Variants of a minibinder against a bacterial gamma-glutamylcyclotransferase AIG2-like domain-containing protein

The starting design was a 63-residue, three-helix minibinder that rested against its target, a bacterial gamma-glutamylcyclotransferase AIG2-like domain-containing protein, through all three helices, a connecting loop and its C-terminal tail. All structures were computed, and every effect came from comparing predicted interfaces rather than from measurement.

Target sequence: MRLYFAYGSNMWNAQMEQRCPQSKKVGVARLLGYRWIISARRYANVVKSTRDEVEGVSFEISATDEVSLDIYEGVKSGSYQKVDLPVLYEGQEKVALVYVDPVTAEGCSTDEYIQRINLGLVDAKLSNAYVTRYVRRYIPARPS

Starting design: MRRFTEESAEEVTREFRENRHRMTARDFDRAKRRLERALRENAGDPEAREYVEDLLKGLFEPN

In silico complex, binder last:
């Protein structure tokens, strides 16, 4: 088991349970020195930004869960890359697996992905200040 | 003339990665349908099919 930090649509519990059936949700964590974007590749990314932070959800994942994530993140084809980064959880630094896209140019996403991010935001319970400051410029809140 | 191999899937994936930042929604849908057709045309090759299924996940369902 190792920690995985989700900051995109895997914050949506139903999706994460389907992709990683052995995972256990730990809680909200913070990745310091990064900024959340939608990249030109149309999906969430984190880019280095000294004065910013990313809120996300940490999970304990099995080796089998990690194989599944690597497929969904396109690791073999060079879409997202795996890095180990410190995240803050309950005031303590923990090293977590983070998937990062080398493409840092900003863009817009599809309505389909926007819906999945909003479902994840309901589940994740990230701070309102974080969501308003960093996420809502890309992800409109939708009454469904 | 039309055939699908791992080398052909690799070429589609490379083109997608290099051009994704400039792709419209229509371009995105076209690339997805191209891979889905390749999946159907290679139904008798389980290894090629699995490769294309994994590409579809990584290109259209990440993060």
């Amino acid at each position: 088991m190792r920690l995985y930090f989700a900051y995109g649509s895997n914050m949506w519990n139903a999706q994460m349970e389907q992709r990683c059936p052995q995972s256990k949700k730990v809680g909200v964590a913070r990745l310091l020195g990064y900024r959340w974007i939608i990249s030109a590749r149309r999906y969430a990314n984190v880019v280095k930004s000294t004065r910013d932070e990313v809120e996300g959800v940490s999970f304990e994942i099995s080796a089998t869960d990690e194989v599944s994530l690597d497929i969904y993140e396109g690791v073999k084809s060079g879409s997202y890359q795996k890095v180990d980064l410190p995240v803050l959880y309950e005031g303590q630094e923990k090293v977590a697996l983070v998937y990062v896209d080398p493409v840092t140019a900003e863009g817009c996403s599809t309505d389909e992905y926007i819906q999945r991010i909003n479902l994840g935001l309901v589940d994740a319970k990230l701070s309102n200040a974080y969501v308003t400051r960093y996420v809502r410029r890309y992800i409109p809140a939708r009454p469904s | 003339m039309r055939r699908f191999t791992e080398e052909s899937a690799e070429e589609v994936t490379r083109e997608f990665r290099e051009n994704r930042h400039r792709m419209t929604a229509r371009d995105f849908d076209r690339a997805k349908r191209r891979l889905e057709r390749a999946l159907r045309e290679n139904a008798g090759d389980p290894e090629a099919r699995e490769y294309v299924e994994d590409l579809l996940k990584g290109l259209f369902e990440p993060n």

Binder helix 1 met target Ser77, the following loop and helix 2 lay along target Arg41 to Tyr43, and helix 3 crossed target Ile71 and Tyr72. The tail ended near target Tyr7 and Ser9. Each variant was made from, and compared with, the best design so far, termed the template.

1. N63R replaced the binder's terminal asparagine, which packed against target Tyr7 and Tyr80 amid a network of hydrogen bonds. When it was introduced, the predicted verdict for binding was impairment. The variant could not be placed reliably; arginine may have been too long for this site.

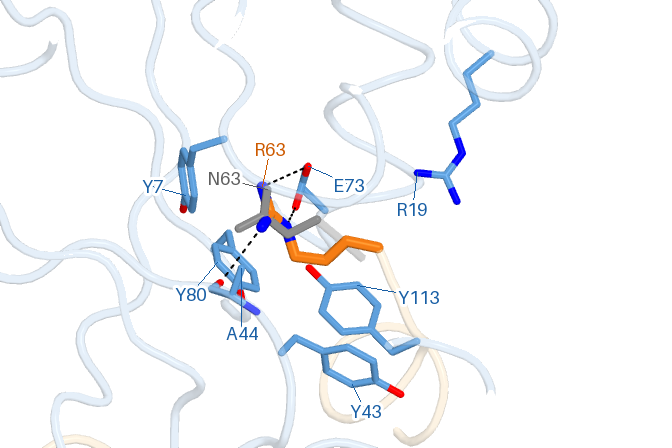
N63R is shown near target Tyr7, Glu73 and Tyr80, with the old side chain gray, the new one orange and target residues blue. The close-ups each come from a single predicted structure, whose polar contacts are dashed; a bond that most other predictions lack is treated as absent in the text.

2. L55F/F60K altered binder helix 3, where Leu55 had no steady target contact and the Phe60 backbone hydrogen-bonded to target Tyr43. This variant was predicted to bind far worse. No dependable complex emerged, and either mutation could have disturbed the packing of the helix.

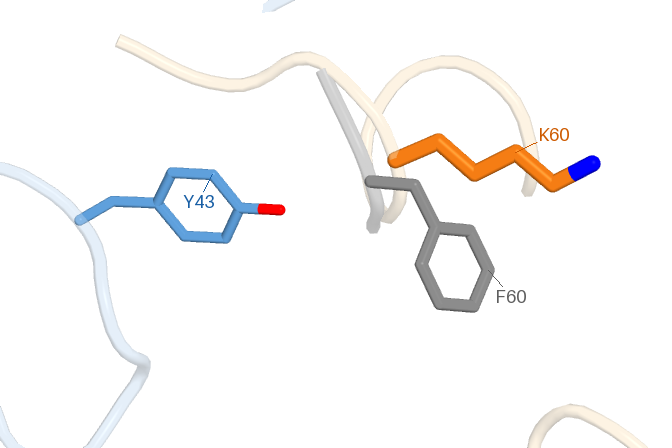
F60K is shown with target Tyr43.

3. F28Y added a hydroxyl to a helix 2 ring that lay against target Arg42 and Tyr43. It tended to leave modelled binding alone. Binder Tyr28 hydrogen-bonded to target Arg41, and binder Asp29 formed a salt bridge with target Arg42, but hydrogen bonds lost elsewhere may have offset these gains.

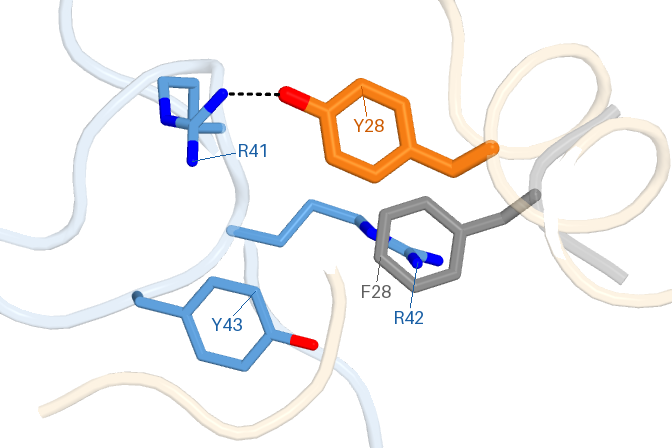
F28Y is shown with target Arg41, Arg42 and Tyr43.

4. R17L/G58F replaced binder Arg17, which hydrogen-bonded to the target Ser77 backbone, and binder Gly58, which grazed target Ile71 to Gly74. Per the model, binding moved sharply downward. The binder's position became uncertain, perhaps because helix 3 had no room for a ring, although the lost arginine could also have mattered.

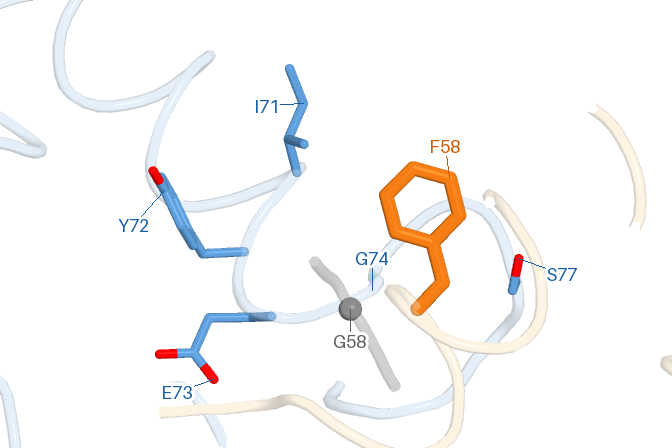
G58F is shown with target Ile71 to Gly74 and Ser77.

5. F28Q exchanged the ring resting on target Arg42 and Tyr43 for an amide. With this mutation, the computed verdict was improvement, and the variant became the template. Binder Gln28 only brushed target Arg41 and Arg42, while helix 1 gained contacts with target Lys76. Since tyrosine had made no difference, shedding the ring may have let the binder settle more favorably.

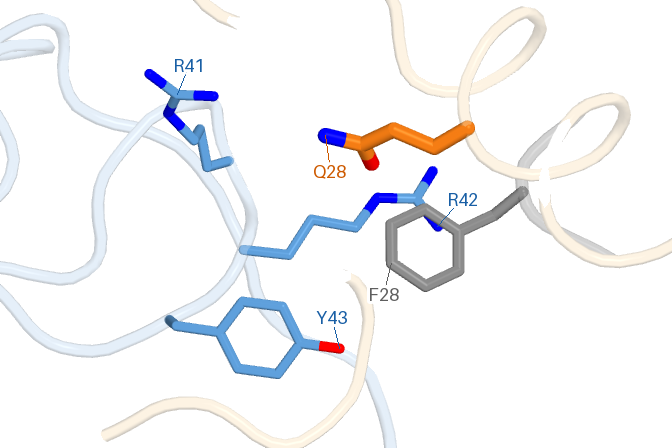
F28Q is shown with target Arg41, Arg42 and Tyr43.

6. A48G/L59I changed binder Ala48, which lacked a steady target contact, and Leu59, which lightly touched target Tyr43, Ser77 and Ser79. The variant was expected to bind worse. Binder Ile59 grazed only target Tyr43, and helix 1 lost its contacts with target Lys76. Both glycine and β-branched isoleucine favor helices less than the residues they replaced, so helix 3 may have loosened.

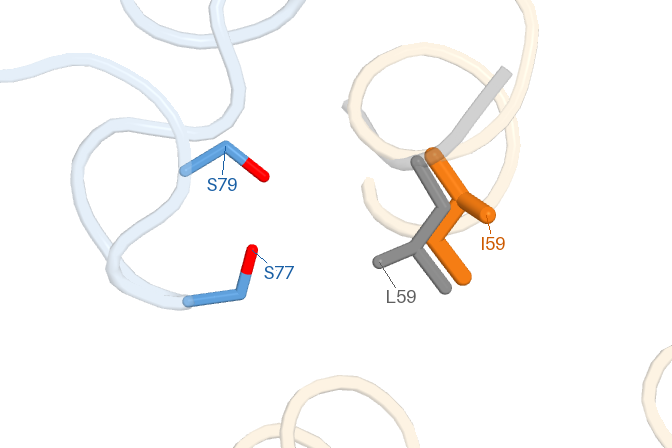
L59I is shown with target Ser77 and Ser79.

7. H21Q/V52I replaced binder His21, a loop residue skimming target Arg41 and Val103, and binder Val52, which had no regular target partner. The pair left predicted binding about the same. Binder Gln21 hydrogen-bonded to the target Pro102 backbone and packed against Val103, but contacts with target Lys76 disappeared, suggesting an even trade.

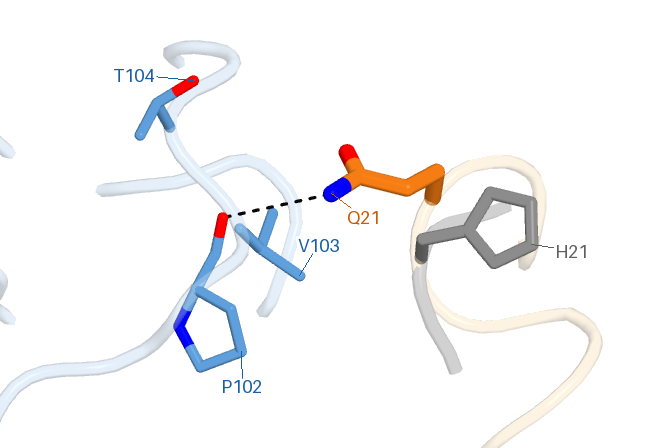
H21Q is shown with target Pro102, Val103 and Thr104, the old binder overlaid on the new pose.

8. A25D placed a carboxylate in helix 2, where alanine had just reached target Arg42. Modelled binding moved neither up nor down. Binder Asp25 formed a salt bridge with that arginine, but the cost of desolvating the charges, or the lost contacts with target Lys76, may have cancelled the benefit.

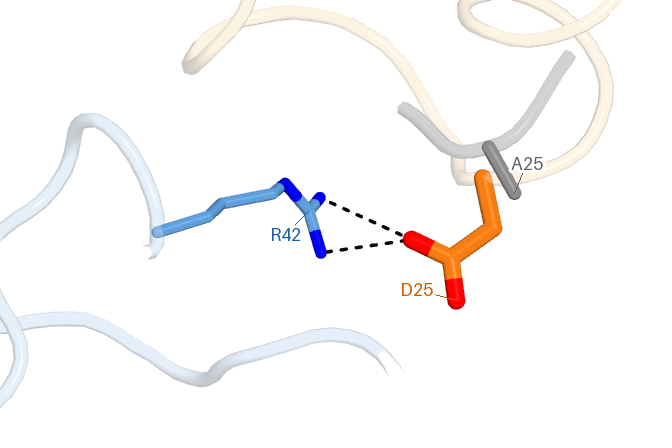
A25D is shown with target Arg42, the old binder overlaid on the new pose.

9. D54V replaced a helix 3 aspartate lying against target Ile71. Once it was introduced, the predicted verdict was severe impairment. No reliable arrangement was found, so contacts could not explain the result. Despite its hydrophobic neighbor, branched valine may have fitted the helix poorly.

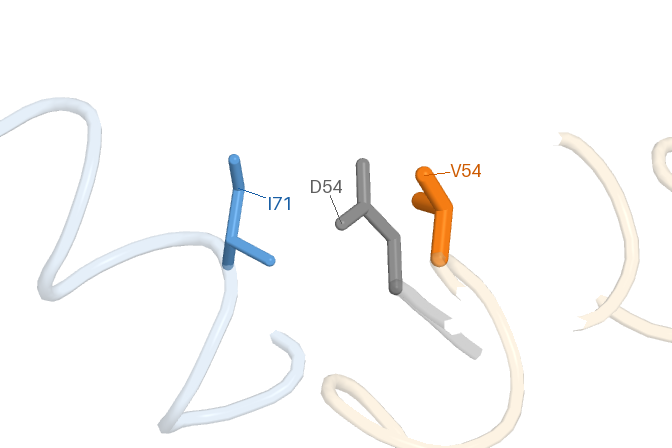
D54V is shown with target Ile71.

10. R17M/N63D changed binder Arg17, which contacted target Lys76 and Ser77, and binder Asn63, which packed against target Tyr7 and Tyr80. This variant was predicted to bind better and became the template. Binder Met17 lay along target Ser77 to Ser79, and binder Asp63 hydrogen-bonded to the backbone of target Tyr7 to Asn10. Such a run of backbone amides suits a carboxylate and plausibly outweighed repulsion from target Glu73, although neither mutation was tested alone.

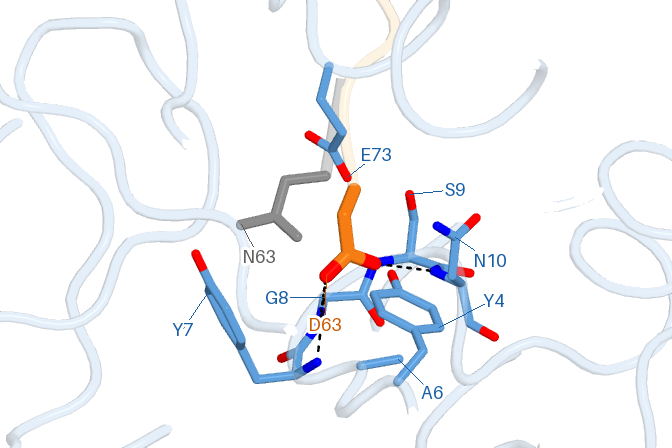
N63D is shown with target Tyr7 to Asn10 and Glu73.

11. Q28E/D63Q replaced binder Gln28, now hydrogen-bonded to the target Ala40 backbone, and the aspartate held by target Tyr7 to Asn10. Together they greatly worsened computed binding. Binder Glu28 formed a salt bridge with target Arg42, while the binder's Gln63 side chain turned to target Tyr7 and Tyr99. The new bridge may not have repaid the loss of the aspartate's hydrogen bonds.

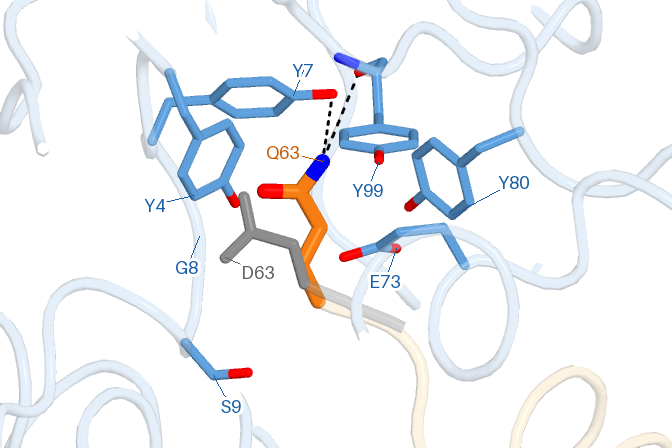
D63Q is shown with target Tyr7, Ser9, Glu73 and Tyr99.

12. M17Q/D63N substituted amides for binder Met17, on target Ser77 to Ser79, and binder Asp63, on target Tyr7 to Asn10. In the model, binding fell steeply relative to the template. Binder Gln17 hydrogen-bonded to target Ser79, and binder Asn63 resumed its original contacts. Reduced helix 1 packing, loss of the side-chain charge, or both were likely responsible.

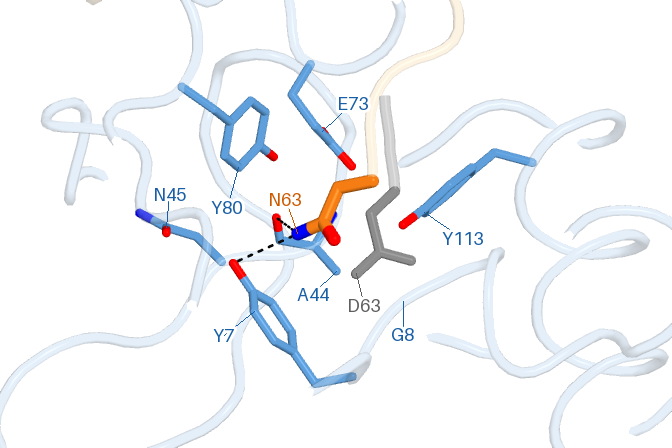
D63N is shown with target Tyr7, Gly8, Ala44 and Tyr80.

13. F60L/D63F altered binder Phe60, whose backbone bonded to target Tyr43, and the aspartate engaging target Tyr7 to Asn10. With both in place, the modelled verdict was major impairment. The binder found no well-defined position. A phenyl ring could not reproduce the aspartate's hydrogen bonds, a plausible cause, though the leucine may have contributed.

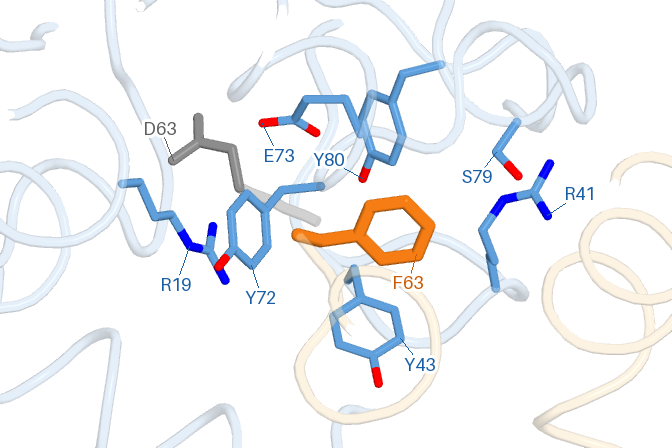
D63F is shown with target Arg19, Tyr43, Tyr72 and Tyr80.

14. G58Y/P62D replaced binder Gly58, whose backbone now bonded to target Ile71 and Ser79, and binder Pro62, which nestled against target Tyr43 and Tyr80. The variant was expected to bind far worse. Its placement was unreliable; tyrosine may have obstructed the close approach of helix 3, and aspartate may have suited the aromatic patch poorly.

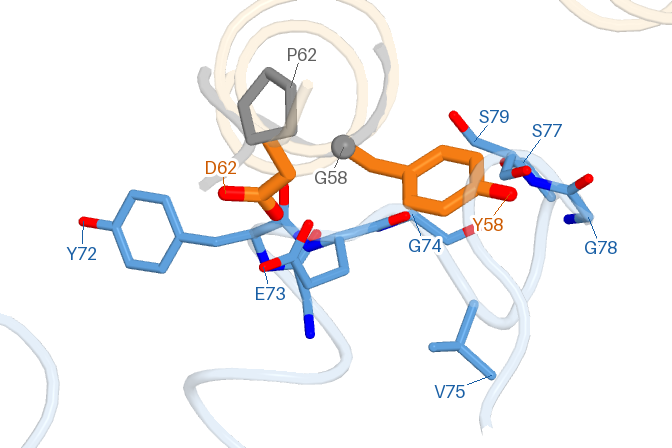
G58Y/P62D is shown with target Ile71 to Val75 and Ser77 to Ser79, the variant overlaid on the template's pose.

15. M17Y/D29Q changed binder Met17, lying along target Ser77 to Ser79, and binder Asp29, by now salt-bridged to target Arg42. The combination greatly weakened predicted binding. No trustworthy complex was obtained, leaving both the rigid ring and the missing charge as possible causes.

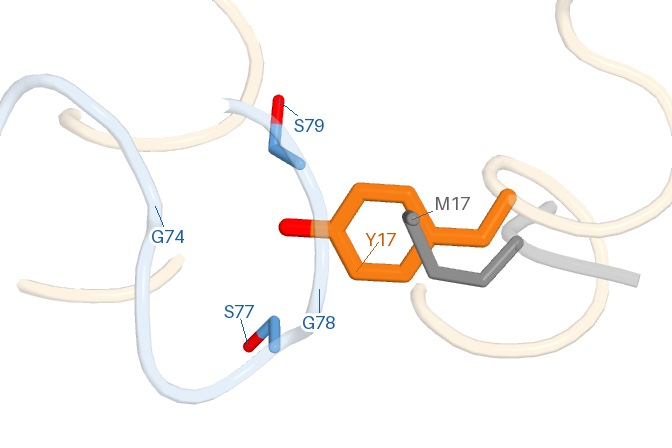
M17Y is shown with target Gly74 and Ser77 to Ser79.

16. A25Q/F60W enlarged binder Ala25, which rested on target Arg42, and binder Phe60, whose backbone bonded to target Tyr43. Per the model, binding moved far downward. Binder Gln25 gained a hydrogen bond to target Arg42, but binder Trp60 merely skimmed target Tyr43 and Arg116. The larger ring may have displaced the end of helix 3, although its effect was not isolated.

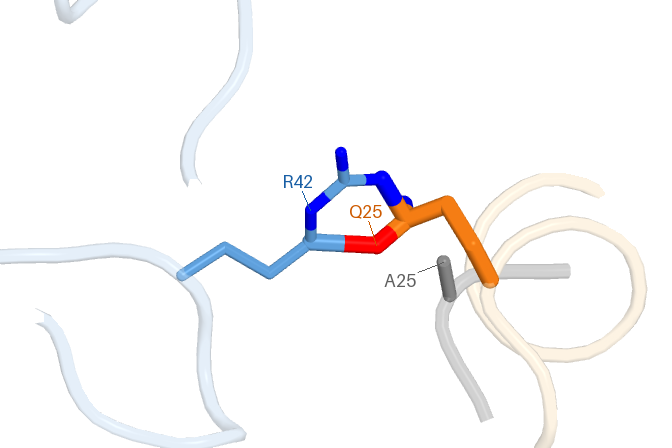
A25Q is shown with target Arg42.

17. R20W/K57S replaced binder Arg20, which leaned on target Val103, and binder Lys57, which lay across target Ile71 and Tyr72. When both were introduced, the computed verdict was severe impairment. The binding geometry was unresolved. Serine was probably too short to match the packing of lysine, and tryptophan may have crowded the loop.

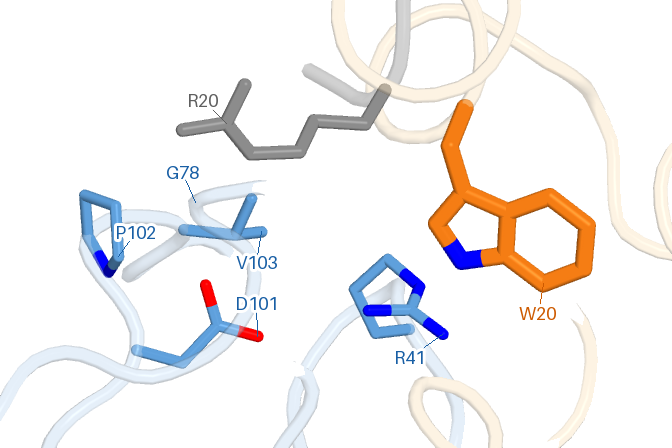
R20W is shown with target Arg41, Gly78 and Asp101 to Val103, the variant overlaid on the template's pose.

18. M17R/A31L changed binder Met17, on target Ser77 to Ser79, and binder Ala31, a helix 2 residue without steady target contact. This variant was predicted to bind far better and became the template. Binder Arg17 hydrogen-bonded to the target Lys76 backbone, while binder Thr13 and Phe16 gained packing along target Ser77 to Ser79. Binder Leu31 made no steady target contact but may have firmed the helical bundle; the two contributions were not separated.

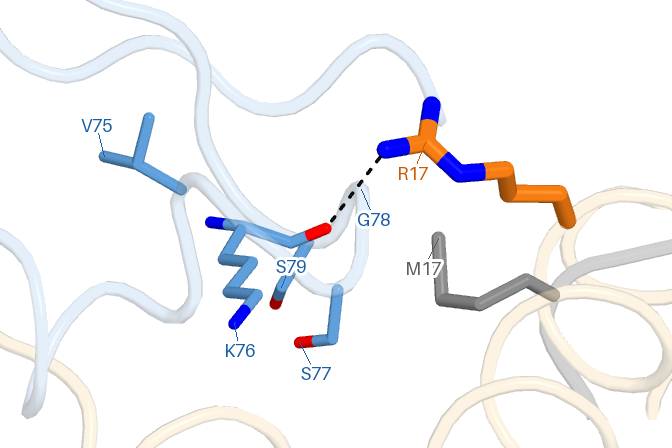
M17R is shown with target Val75 to Ser79.

Variant 18 was the best overall. It carried F28Q/A31L/N63D relative to the starting design, was predicted to bind far better, and had a confidently modelled interface.

Final design: MRRFTEESAEEVTREFRENRHRMTARDQDRLKRRLERALRENAGDPEAREYVEDLLKGLFEPD

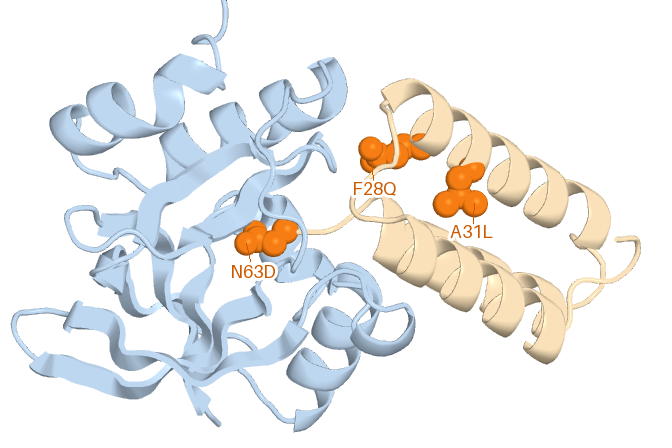
The final complex is shown with the target pale blue, the binder pale orange and side chains differing from the start as orange spheres.

The predictions favored a binder tail with Pro62 against target Tyr43 and Tyr80 and a short carboxylate, Asp63, facing the backbone of target Tyr7 to Asn10. In binder helix 3, they favored Asp54, a long Lys57 and a minimal Gly58 beside target Ile71 and Tyr72, with Phe60 retained. In helix 2, a neutral amide at 28 and an acid at 29 suited target Ala40 to Arg42, accompanied by hydrophobic Leu31. In helix 1, Thr13, Phe16 and Arg17 covered target Lys76 to Ser79. Most of these preferences rested on paired mutations or modelled contacts. The predictions disfavored valine at binder position 54 and arginine at 63, along with variants carrying rings at 58 or replacements at 60, and an added hydrogen bond or salt bridge was not enough by itself to improve predicted binding.